Mutating a minibinder against ribosomal protein bL9

The target is large ribosomal subunit protein bL9 from Methylorubrum extorquens: MEVILLERVAKLGQMGETVNVRPGYARNFLLARGKALRATENNKKHFEAQRAQLEARNLERRNEAQTVAEKLDGQSFVLIRQSGETGVLYGSVSTRDLAEVVTKEGFSVERGQFVLNQPIKTLGLHTVPVTLHPEVEVKVTVNIARSPEEAERQARGESVTEREQFNLDDLGLEVGQALADAGEGADDRG

The starting design is a 65-residue minibinder: SAIEYFRDRRDDLSDGADDEEFDEFFDNFLDLLEADGDEDDPEEWVDIFFELFPELMGDYLIEDQ

Folding the sequences together gives this model.
């Protein structure tokens, strides 16, 4: 399906470009969310009539995002969670949890802006990209610990790695597949 | 629910593609959605799905390559 982009889309193109994309992607996202138009002659004319307004609005949104980015980039956020002996969380940390903690610190973010492909399931320091605008991305550090004191130790670079060796020795868990850790089913990765 | 929405539309979202990279991405995405708490309205999650997809599988979305 051929479409005209109304805004920049990562890896796809810039505002005003005509691109050919999979129909499901166009129907469910680009067209449905007003990010593109079908590449018809009427829609090309419609886009050109609105180009200056779309460019101005994009610049305004980008500048707003950049202001937030300058304060947010490189910031660290603490989350206190319960875990097992190996440092595996009893639950997980999701985009909702990230949005809540970052917003509480005074940053205007939404859960959809966190680039998180899987829930976080372990203690420690985690780097999460945040897309504030299609042209503005920053990285934050999520410090997941069992206590505020443990969070401070992790932030100073103190390790909690003792739990890995402890678990191997005491419980006899199947961790001998370090080179075969790509095994399916019940391996020691979550 | 949003989980049911995505499961029912897996073939439409893949455009009938049957490859291991899409399957892995889709399963990871469902895990993320479940961890965030399943919702009735999938609308925001559709945006999240397709915002993640170009980062991981950008060439998959382009037909004339």
């Amino acid at each position: 399906m051929e479409v005209i982009l109304l805004e920049r889309v990562a890896k796809l193109g810039q505002m005003g470009e005509t691109v050919n994309v999979r129909p499901g992607y166009a129907r469910n996202f680009l067209l449905a969310r007003g990010k593109a138009l079908r590449a018809t002659e009427n829609n090309k004319k419609h886009f050109e009539a609105q180009r200056a307004q779309l460019e101005a609005r994009n610049l305004e949104r980008r500048n707003e995002a950049q202001t937030v980015a300058e304060k947010l980039d490189g910031q660290s956020f603490v989350l206190i969670r319960q875990s097992g002996e190996t440092g595996v969380l009893y639950g997980s940390v999701s985009t909702r949890d990230l949005a809540e903690v970052v917003t509480k610190e005074g940053f205007s973010v939404e859960r959809g802006q966190f680039v998180l492909n899987q829930p976080i399931k372990t203690l420690g320091l985690h780097t999460v990209p945040v897309t504030l605008h299609p042209e503005v991305e920053v990285k934050v550090t999520v410090n997941i610990a069992r206590s505020p004191e443990e969070a401070e130790r992790q932030a100073r670079g103190e390790s909690v790695t003792e739990r890995e060796q402890f678990n191997l020795d005491d419980l006899g868990l199947e961790v001998g597949q370090a080179l075969a850790d790509a095994g399916e089913g019940a391996d020691d990765r979550g | 629910s949003a989980i049911e929405y995505f499961r029912d539309r897996r073939d439409d979202l893949s455009d009938g593609a049957d490859d291991e990279e899409f399957d892995e991405f889709f399963d990871n995405f469902l895990d993320l959605l479940e961890a965030d708490g399943d919702e009735d309205d999938p609308e925001e999650w559709v945006d999240i799905f397709f915002e993640l997809f170009p980062e991981l599988m950008g060439d998959y979305l382009i037909e004339d390559q």

The site on the target includes a helix bearing Tyr25, Asn28 and Phe29, a loop running through Val115 to Pro119, and arginines at positions 22, 27, 33, 96 and 111. All structures and outcomes here are computed, and no binder has been made or assayed. Every mutation is in the binder, and each mutant is built on and compared with the working design, the best so far.

Problem. Asp15 to Val, Asp36 to Ser and Asp47 to Gln remove three charges. Asp15 hydrogen-bonds to the target's Gly24 backbone, Asp36 engages target Ser94, Thr95, Arg96 and Arg111, and Asp47 pairs with target Arg33. How does the mutant fare?

Solution. It ranks worse and cannot be placed reliably on the target. Lost salt bridges and hydrogen bonds are a plausible cause, though no single mutation can be blamed.

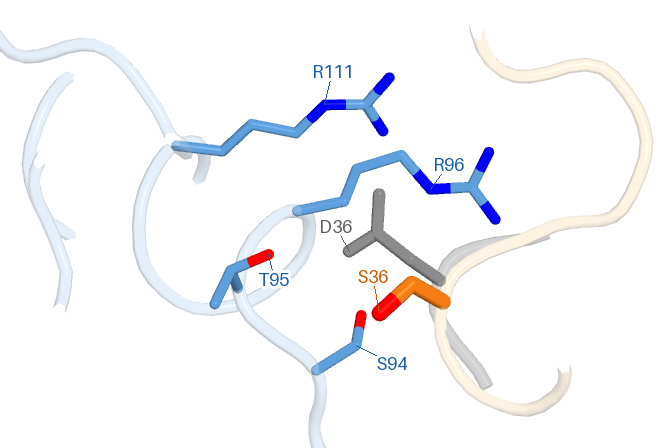
Asp36 to Ser is shown with the old side chain gray, the new one orange, and target Ser94, Thr95, Arg96 and Arg111 blue. These views use one predicted model apiece and draw its polar contacts as dashes; the text counts only contacts that most of the models share.

Problem. Asp12 to Trp and Glu63 to Tyr exchange acids for aromatics. Asp12 bonds with target Arg27 and Asn28, while Glu63, in the tail, lies along target Asn20 to Arg22. What follows?

Solution. The calculation disfavors the mutant and leaves its position uncertain. Tryptophan cannot replace the salt bridge to target Arg27, which may contribute.

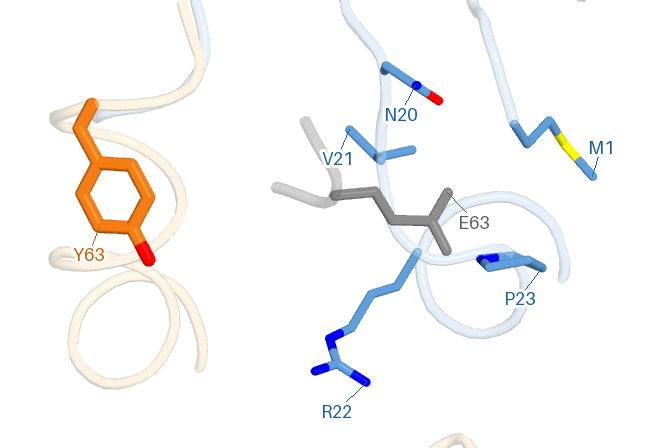
Glu63 to Tyr is overlaid on the earlier design's pose, beside target Met1 and Asn20 to Pro23.

Problem. Asn28 to Ser shortens a helix 2 residue that hydrogen-bonds to target Gln118. Phe50 to Tyr adds a hydroxyl to a helix 3 ring resting against target Tyr25, Asn28 and Phe29. What is the effect?

Solution. The mutant ranks about the same and is not kept. Ser28 retains the hydrogen bond with less packing, and Tyr50 adds a hydrogen bond to target Asn28. The changes may cancel, or both may matter little.

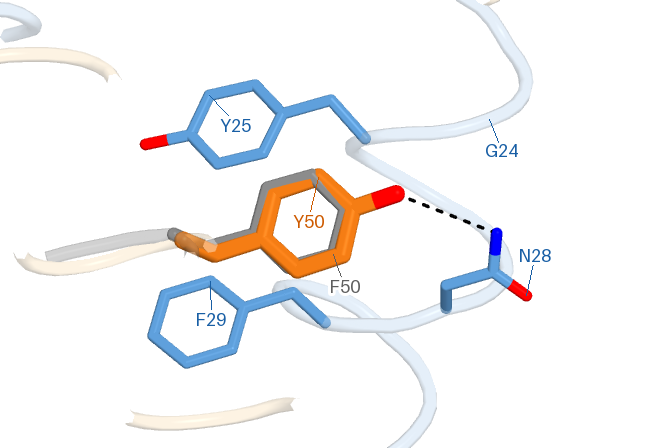
Phe50 to Tyr appears with target Gly24, Tyr25, Asn28 and Phe29.

Problem. Leu32 to Lys and Pro54 to Asp introduce charges. Leu32 nestles against target Leu116, Gln118 and Pro119, while Pro54 only grazes target Ala10, Lys11 and Tyr25. Where does this mutant rank?

Solution. It scores below the working design, with no dependable bound arrangement. The cost of putting charge against a largely nonpolar patch is one possible reason.

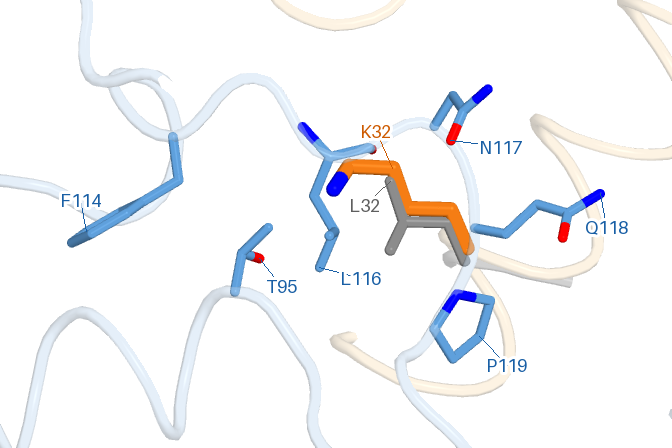
Leu32 to Lys is overlaid on the earlier design's pose, near target Leu116, Gln118 and Pro119.

Problem. Leu56 to Phe enlarges a helix 3 residue touching target Asn117. Glu63 to Asp shortens the tail residue that hydrogen-bonds to the backbone of target Met1 and Asn20. What happens?

Solution. The pair is expected to enhance affinity, and both mutations enter the working design. Phe56 reaches target Val115 as well as Asn117, whereas Asp63 holds no lasting contact in this model. The ring's broader packing seems the likelier source of the gain.

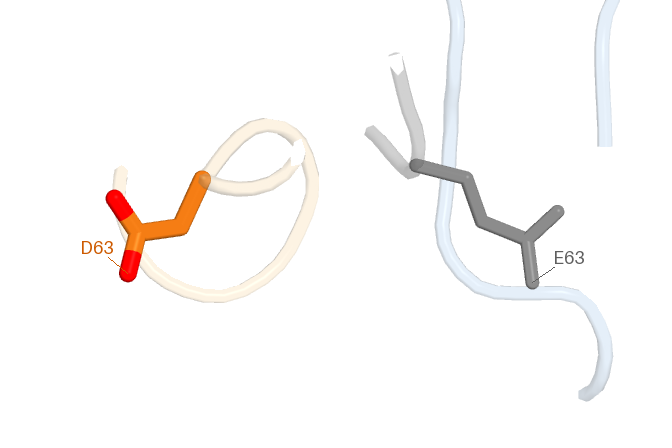
Glu63 to Asp is shown with the old binder overlaid on the new pose and no target residue near enough to draw.

Problem. Ala17 to Gly trims a loop residue that skims target Arg22. Glu55 to Tyr replaces an acid lying against target Val115 and close to target Glu137. How do they fare?

Solution. The mutant ranks better, and both mutations are kept. Tyr55 contacts target Ala10 and Val115 and hydrogen-bonds to target Thr131, while Gly17 stays peripheral. Trading repulsion between acids for packing and a hydrogen bond probably helps.

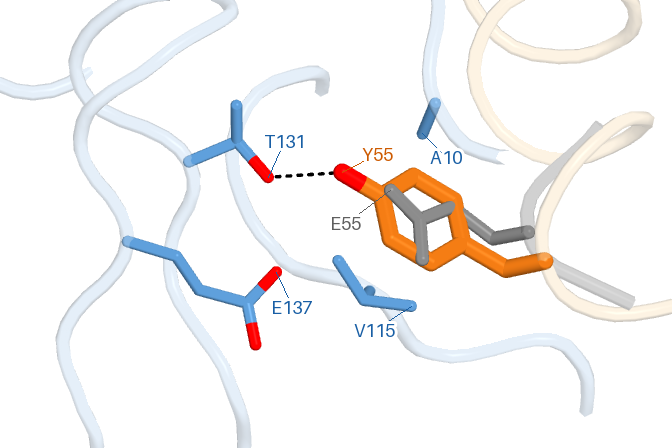
Glu55 to Tyr appears with target Ala10, Val115, Thr131 and Glu137.

Problem. Glu44 to Asp, Glu51 to Arg and Tyr55 to Gln all alter helix 3. Glu44 pairs with target Arg111, Glu51 leans on target Phe29, and Tyr55 bonds to target Thr131. What results?

Solution. The ranking is essentially unchanged, so the working design stands. Asp44 keeps the salt bridge, Arg51 only brushes target Gly112, and Gln55 keeps the packing without the hydrogen bond. New contacts from binder Phe6, Leu13 and Val46 to target Phe29 may compensate.

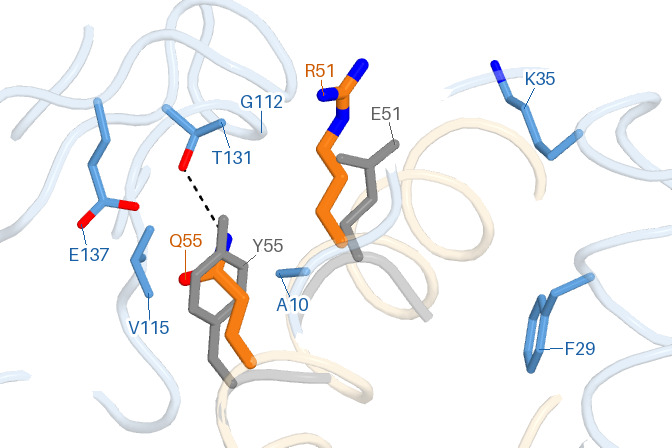
Tyr55 to Gln and Glu51 to Arg appear with target Ala10, Phe29, Gly112, Val115 and Thr131.

Problem. Gly17 to Leu, Asp31 to Glu and Phe50 to Tyr each add size. Gly17 hardly reaches target Arg22, Asp31 touches target Pro119, and Phe50 sits against target Tyr25, Asn28 and Phe29. How does the mutant compare?

Solution. It is favored by the calculation and becomes the working design. Leu17 lies against target Arg22, the longer Glu31 forms a salt bridge with target Lys121, and Tyr50 hydrogen-bonds to target Asn28. Together these apparently outweigh lost salt bridges to target Arg27. Since Tyr50 brings no net gain alongside Ser28, it may not be the main contributor.

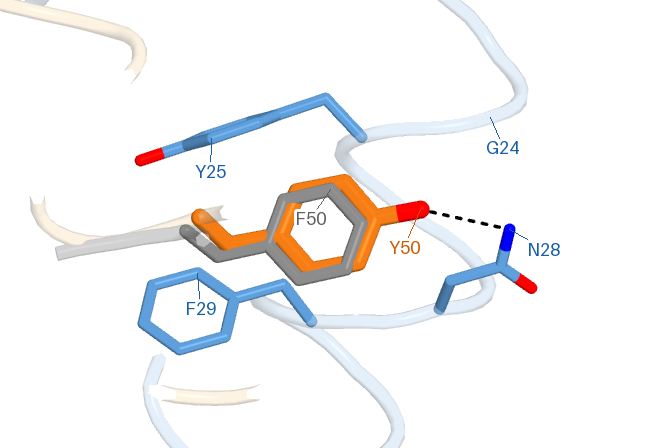
Phe50 to Tyr is drawn beside target Gly24, Tyr25, Asn28 and Phe29.

Problem. Glu31 to Asp and Glu44 to Leu alter the partners of target Lys121 and Arg111. Leu32 to Phe enlarges the residue fitted against target Thr95 and Leu116 to Pro119. What is predicted?

Solution. The mutant ranks far worse. Both salt bridges disappear, and Phe32 stays on the loop but loses target Thr95. Asp31 seems too short and Leu44 has no charge to offer, though the ring may also share the blame.

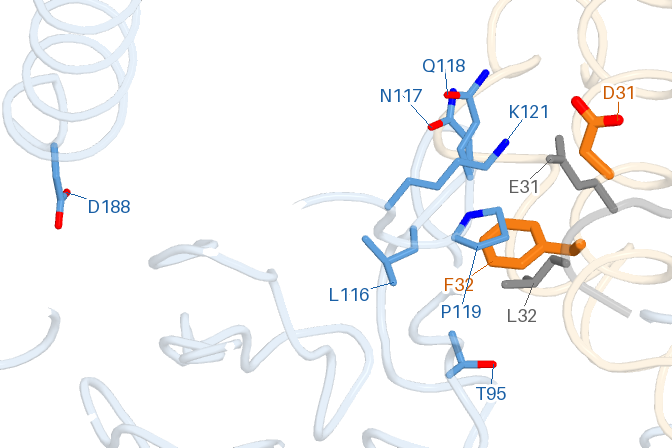
Leu32 to Phe and Glu31 to Asp appear with target Thr95, Leu116 to Pro119, and Lys121.

Problem. Asp15 to Trp, Leu52 to His and Gly58 to Asp come together. Asp15 bonds to the target's Gly24 backbone, Leu52 covers target Val115, and Gly58 skirts target Lys11. What is the outcome?

Solution. The set is expected to reduce affinity sharply, even though His52 bonds to the target's Phe114 backbone and Asp58 pairs with target Lys11. These polar gains probably cannot repay the lost hydrogen bond at position 15 and the lost packing of binder Leu52 and Leu17.

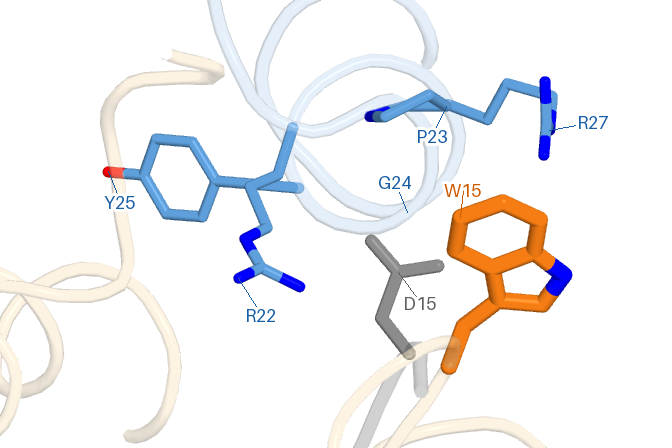
Asp15 to Trp appears with target Arg22 to Tyr25 and Arg27.

Problem. Asp47 to Glu, Phe56 to Leu and Asp63 to Glu preserve charge. Asp47 pairs with target Arg33, Phe56 spans target Val115 and Asn117, and Asp63 now lies along target Asn20 and Val21. How does the mutant rank?

Solution. It scores far below the working design. Glu47 loses the salt bridge, Leu56 loses target Val115, and Glu63 keeps only a backbone hydrogen bond to target Asn20. Length and shape appear to matter even when charge is conserved.

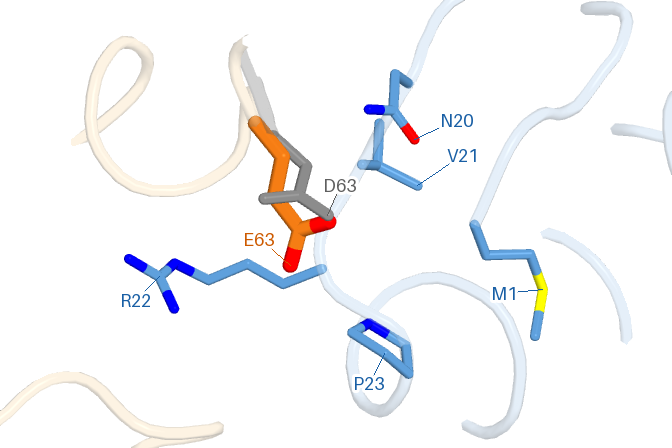
Asp63 to Glu appears with target Met1 and Asn20 to Pro23.

Problem. Glu39 to Asp and Asp40 to Gly change the loop before helix 3. Glu39 currently has no stable partner, while Asp40 pairs with target Arg96 and Arg111. What follows?

Solution. The mutant scores about level and is set aside. Asp39 takes over the bridge to target Arg96 as Gly40 lets go, suggesting that neighboring acids can partly substitute for each other here.

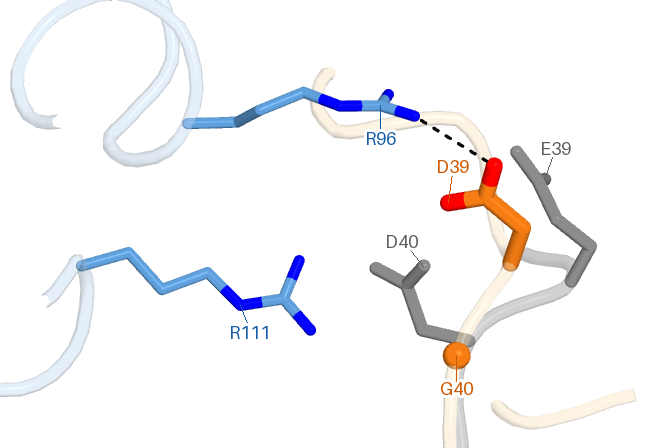
Asp40 to Gly and Glu39 to Asp appear with target Arg96 and Arg111.

Problem. Phe56 to Glu replaces the ring on target Val115 and Asn117, and Asp63 to Glu lengthens the acid beside target Asn20. What happens?

Solution. The calculation strongly disfavors the mutant and finds no trustworthy placement. A carboxylate is probably a poor replacement for a ring against valine, although Glu63 may also contribute.

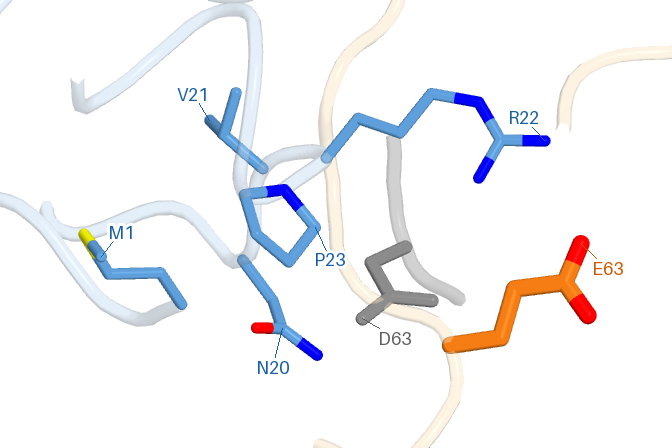
Asp63 to Glu is overlaid on the earlier design's pose, near target Met1 and Asn20 to Pro23.

Problem. Tyr60 to Gln and Leu61 to Phe alter the tail. Tyr60 has only glancing contact with target Arg22, while Leu61 bonds to that residue's backbone and touches target Lys11, Leu12 and Tyr25. How do they fare?

Solution. The mutant ranks far worse. Both positions keep their contacts, which leaves the drop largely unexplained. Elsewhere, binder Pro54 loses its packing and Tyr55 its hydrogen bond, perhaps reflecting a shift of helix 3.

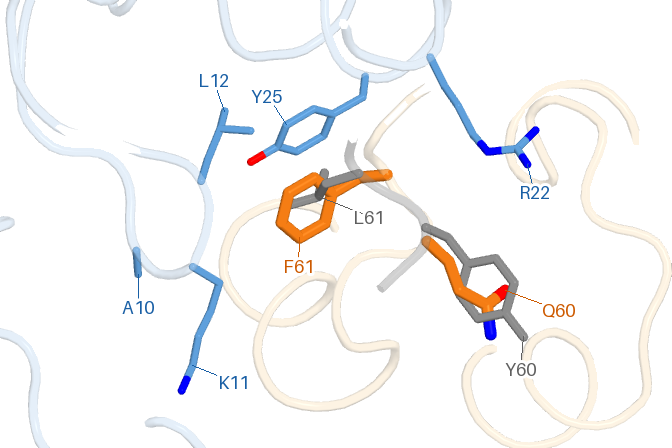
Leu61 to Phe and Tyr60 to Gln appear with target Ala10, Lys11, Leu12, Arg22 and Tyr25.

Problem. Leu17 to Ala, Tyr50 to Phe and Tyr55 to Glu restore starting residues. Leu17 touches target Arg22, and the tyrosines hydrogen-bond to target Asn28 and Thr131. What is the effect?

Solution. The combination is expected to reduce affinity greatly. Ala17 scarcely reaches the arginine, both hydrogen bonds vanish, and Glu55 again sits near the like charge of target Glu137. These costs probably add up.

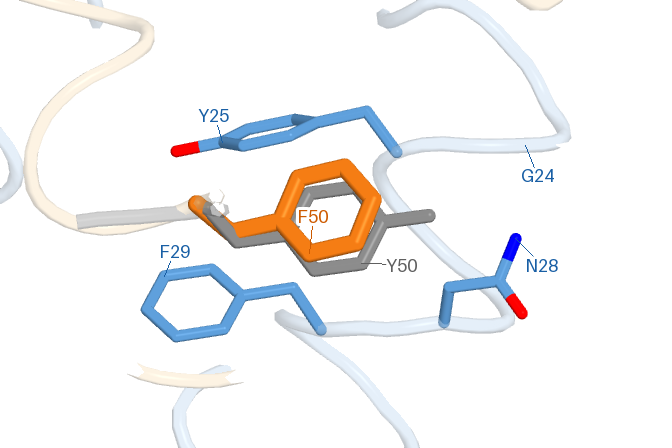
Tyr50 to Phe appears with target Gly24, Tyr25, Asn28 and Phe29.

Problem. Ile48 to Arg, Glu51 to Arg and Phe56 to Leu change helix 3. Ile48 rests on target Gly112, Glu51 on target Phe29, and Phe56 on target Val115 and Asn117. Where does the mutant land?

Solution. It scores below the working design. Arg48 hydrogen-bonds to target Thr95 and Arg51 to the target's Gly112 backbone, but Arg48 approaches target Arg111 and Leu56 leaves the loop. Repulsion and lost packing plausibly outweigh the new bonds.

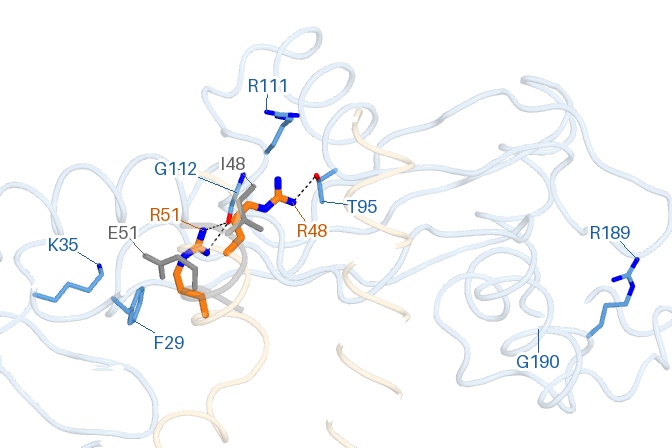
Ile48 to Arg and Glu51 to Arg appear with target Phe29, Thr95, Arg111 and Gly112.

Problem. Arg7 to Glu and Glu51 to Arg reverse charges, and Gly58 to Pro restricts a loop. Arg7 has no persistent contact, Glu51 touches target Phe29, and Gly58 grazes target Lys11. What results?

Solution. The mutant ranks better, and all three mutations are kept. Arg51 stays against target Phe29 and hydrogen-bonds to the target's Gly112 backbone. Glu7 and Pro58 add no contacts, but could help through attraction to a basic site and a stiffer loop, so the credit cannot be divided.

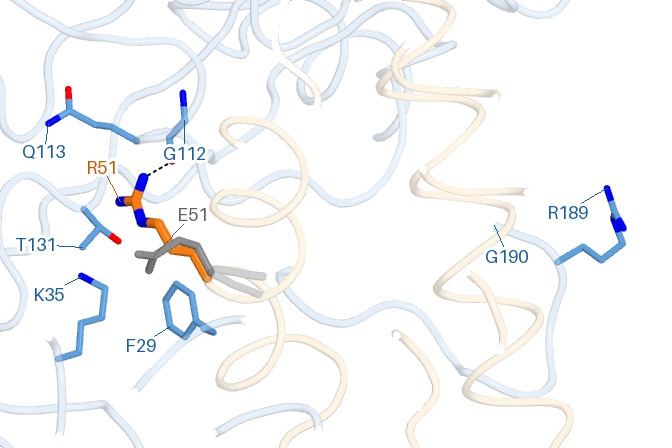
Glu51 to Arg appears with target Phe29, Lys35, Gly112 and Gln113.

This mutant is the best design overall and ranks far better than the start. It carries Arg7 to Glu, Ala17 to Leu, Asp31 to Glu, Phe50 to Tyr, Glu51 to Arg, Glu55 to Tyr, Leu56 to Phe, Gly58 to Pro and Glu63 to Asp.

Its sequence is: SAIEYFEDRRDDLSDGLDDEEFDEFFDNFLELLEADGDEDDPEEWVDIFYRLFPYFMPDYLIDDQ

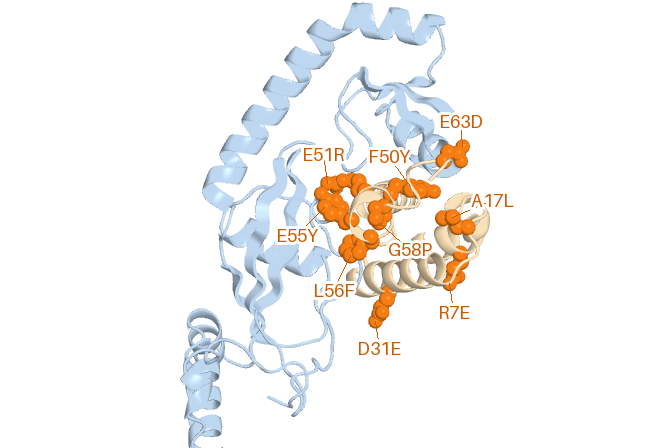
The final complex is shown with the target pale blue, the binder pale orange, and side chains that differ from the start as orange spheres.

The predictions favor a binder that combines nonpolar packing with well-placed acids, although every mutation is judged in company with others. Binder Leu32, Leu52 and an aromatic Phe56 cover the target loop from Val115 to Pro119. Tyr50 and Arg51 combine packing around target Phe29 with hydrogen bonds, Leu17 and Leu61 meet the region of target Arg22, and position 55 suits an uncharged residue such as tyrosine. Binder Asp12, Asp15, Glu31 and Asp47 pair with target Arg27, Arg22, Lys121 and Arg33 respectively, while Asp36, Asp38 and an acid at 44 gather at target Arg111.

The predictions disfavor mutants that strip these acids, put charge at binder positions 32 or 56, or bring like charges near target Glu137 or Arg111. They also suggest caution with bulkier rings at binder positions 12, 15, 32, 61 and 63, and with shortening Glu31 or lengthening Asp47 or Asp63.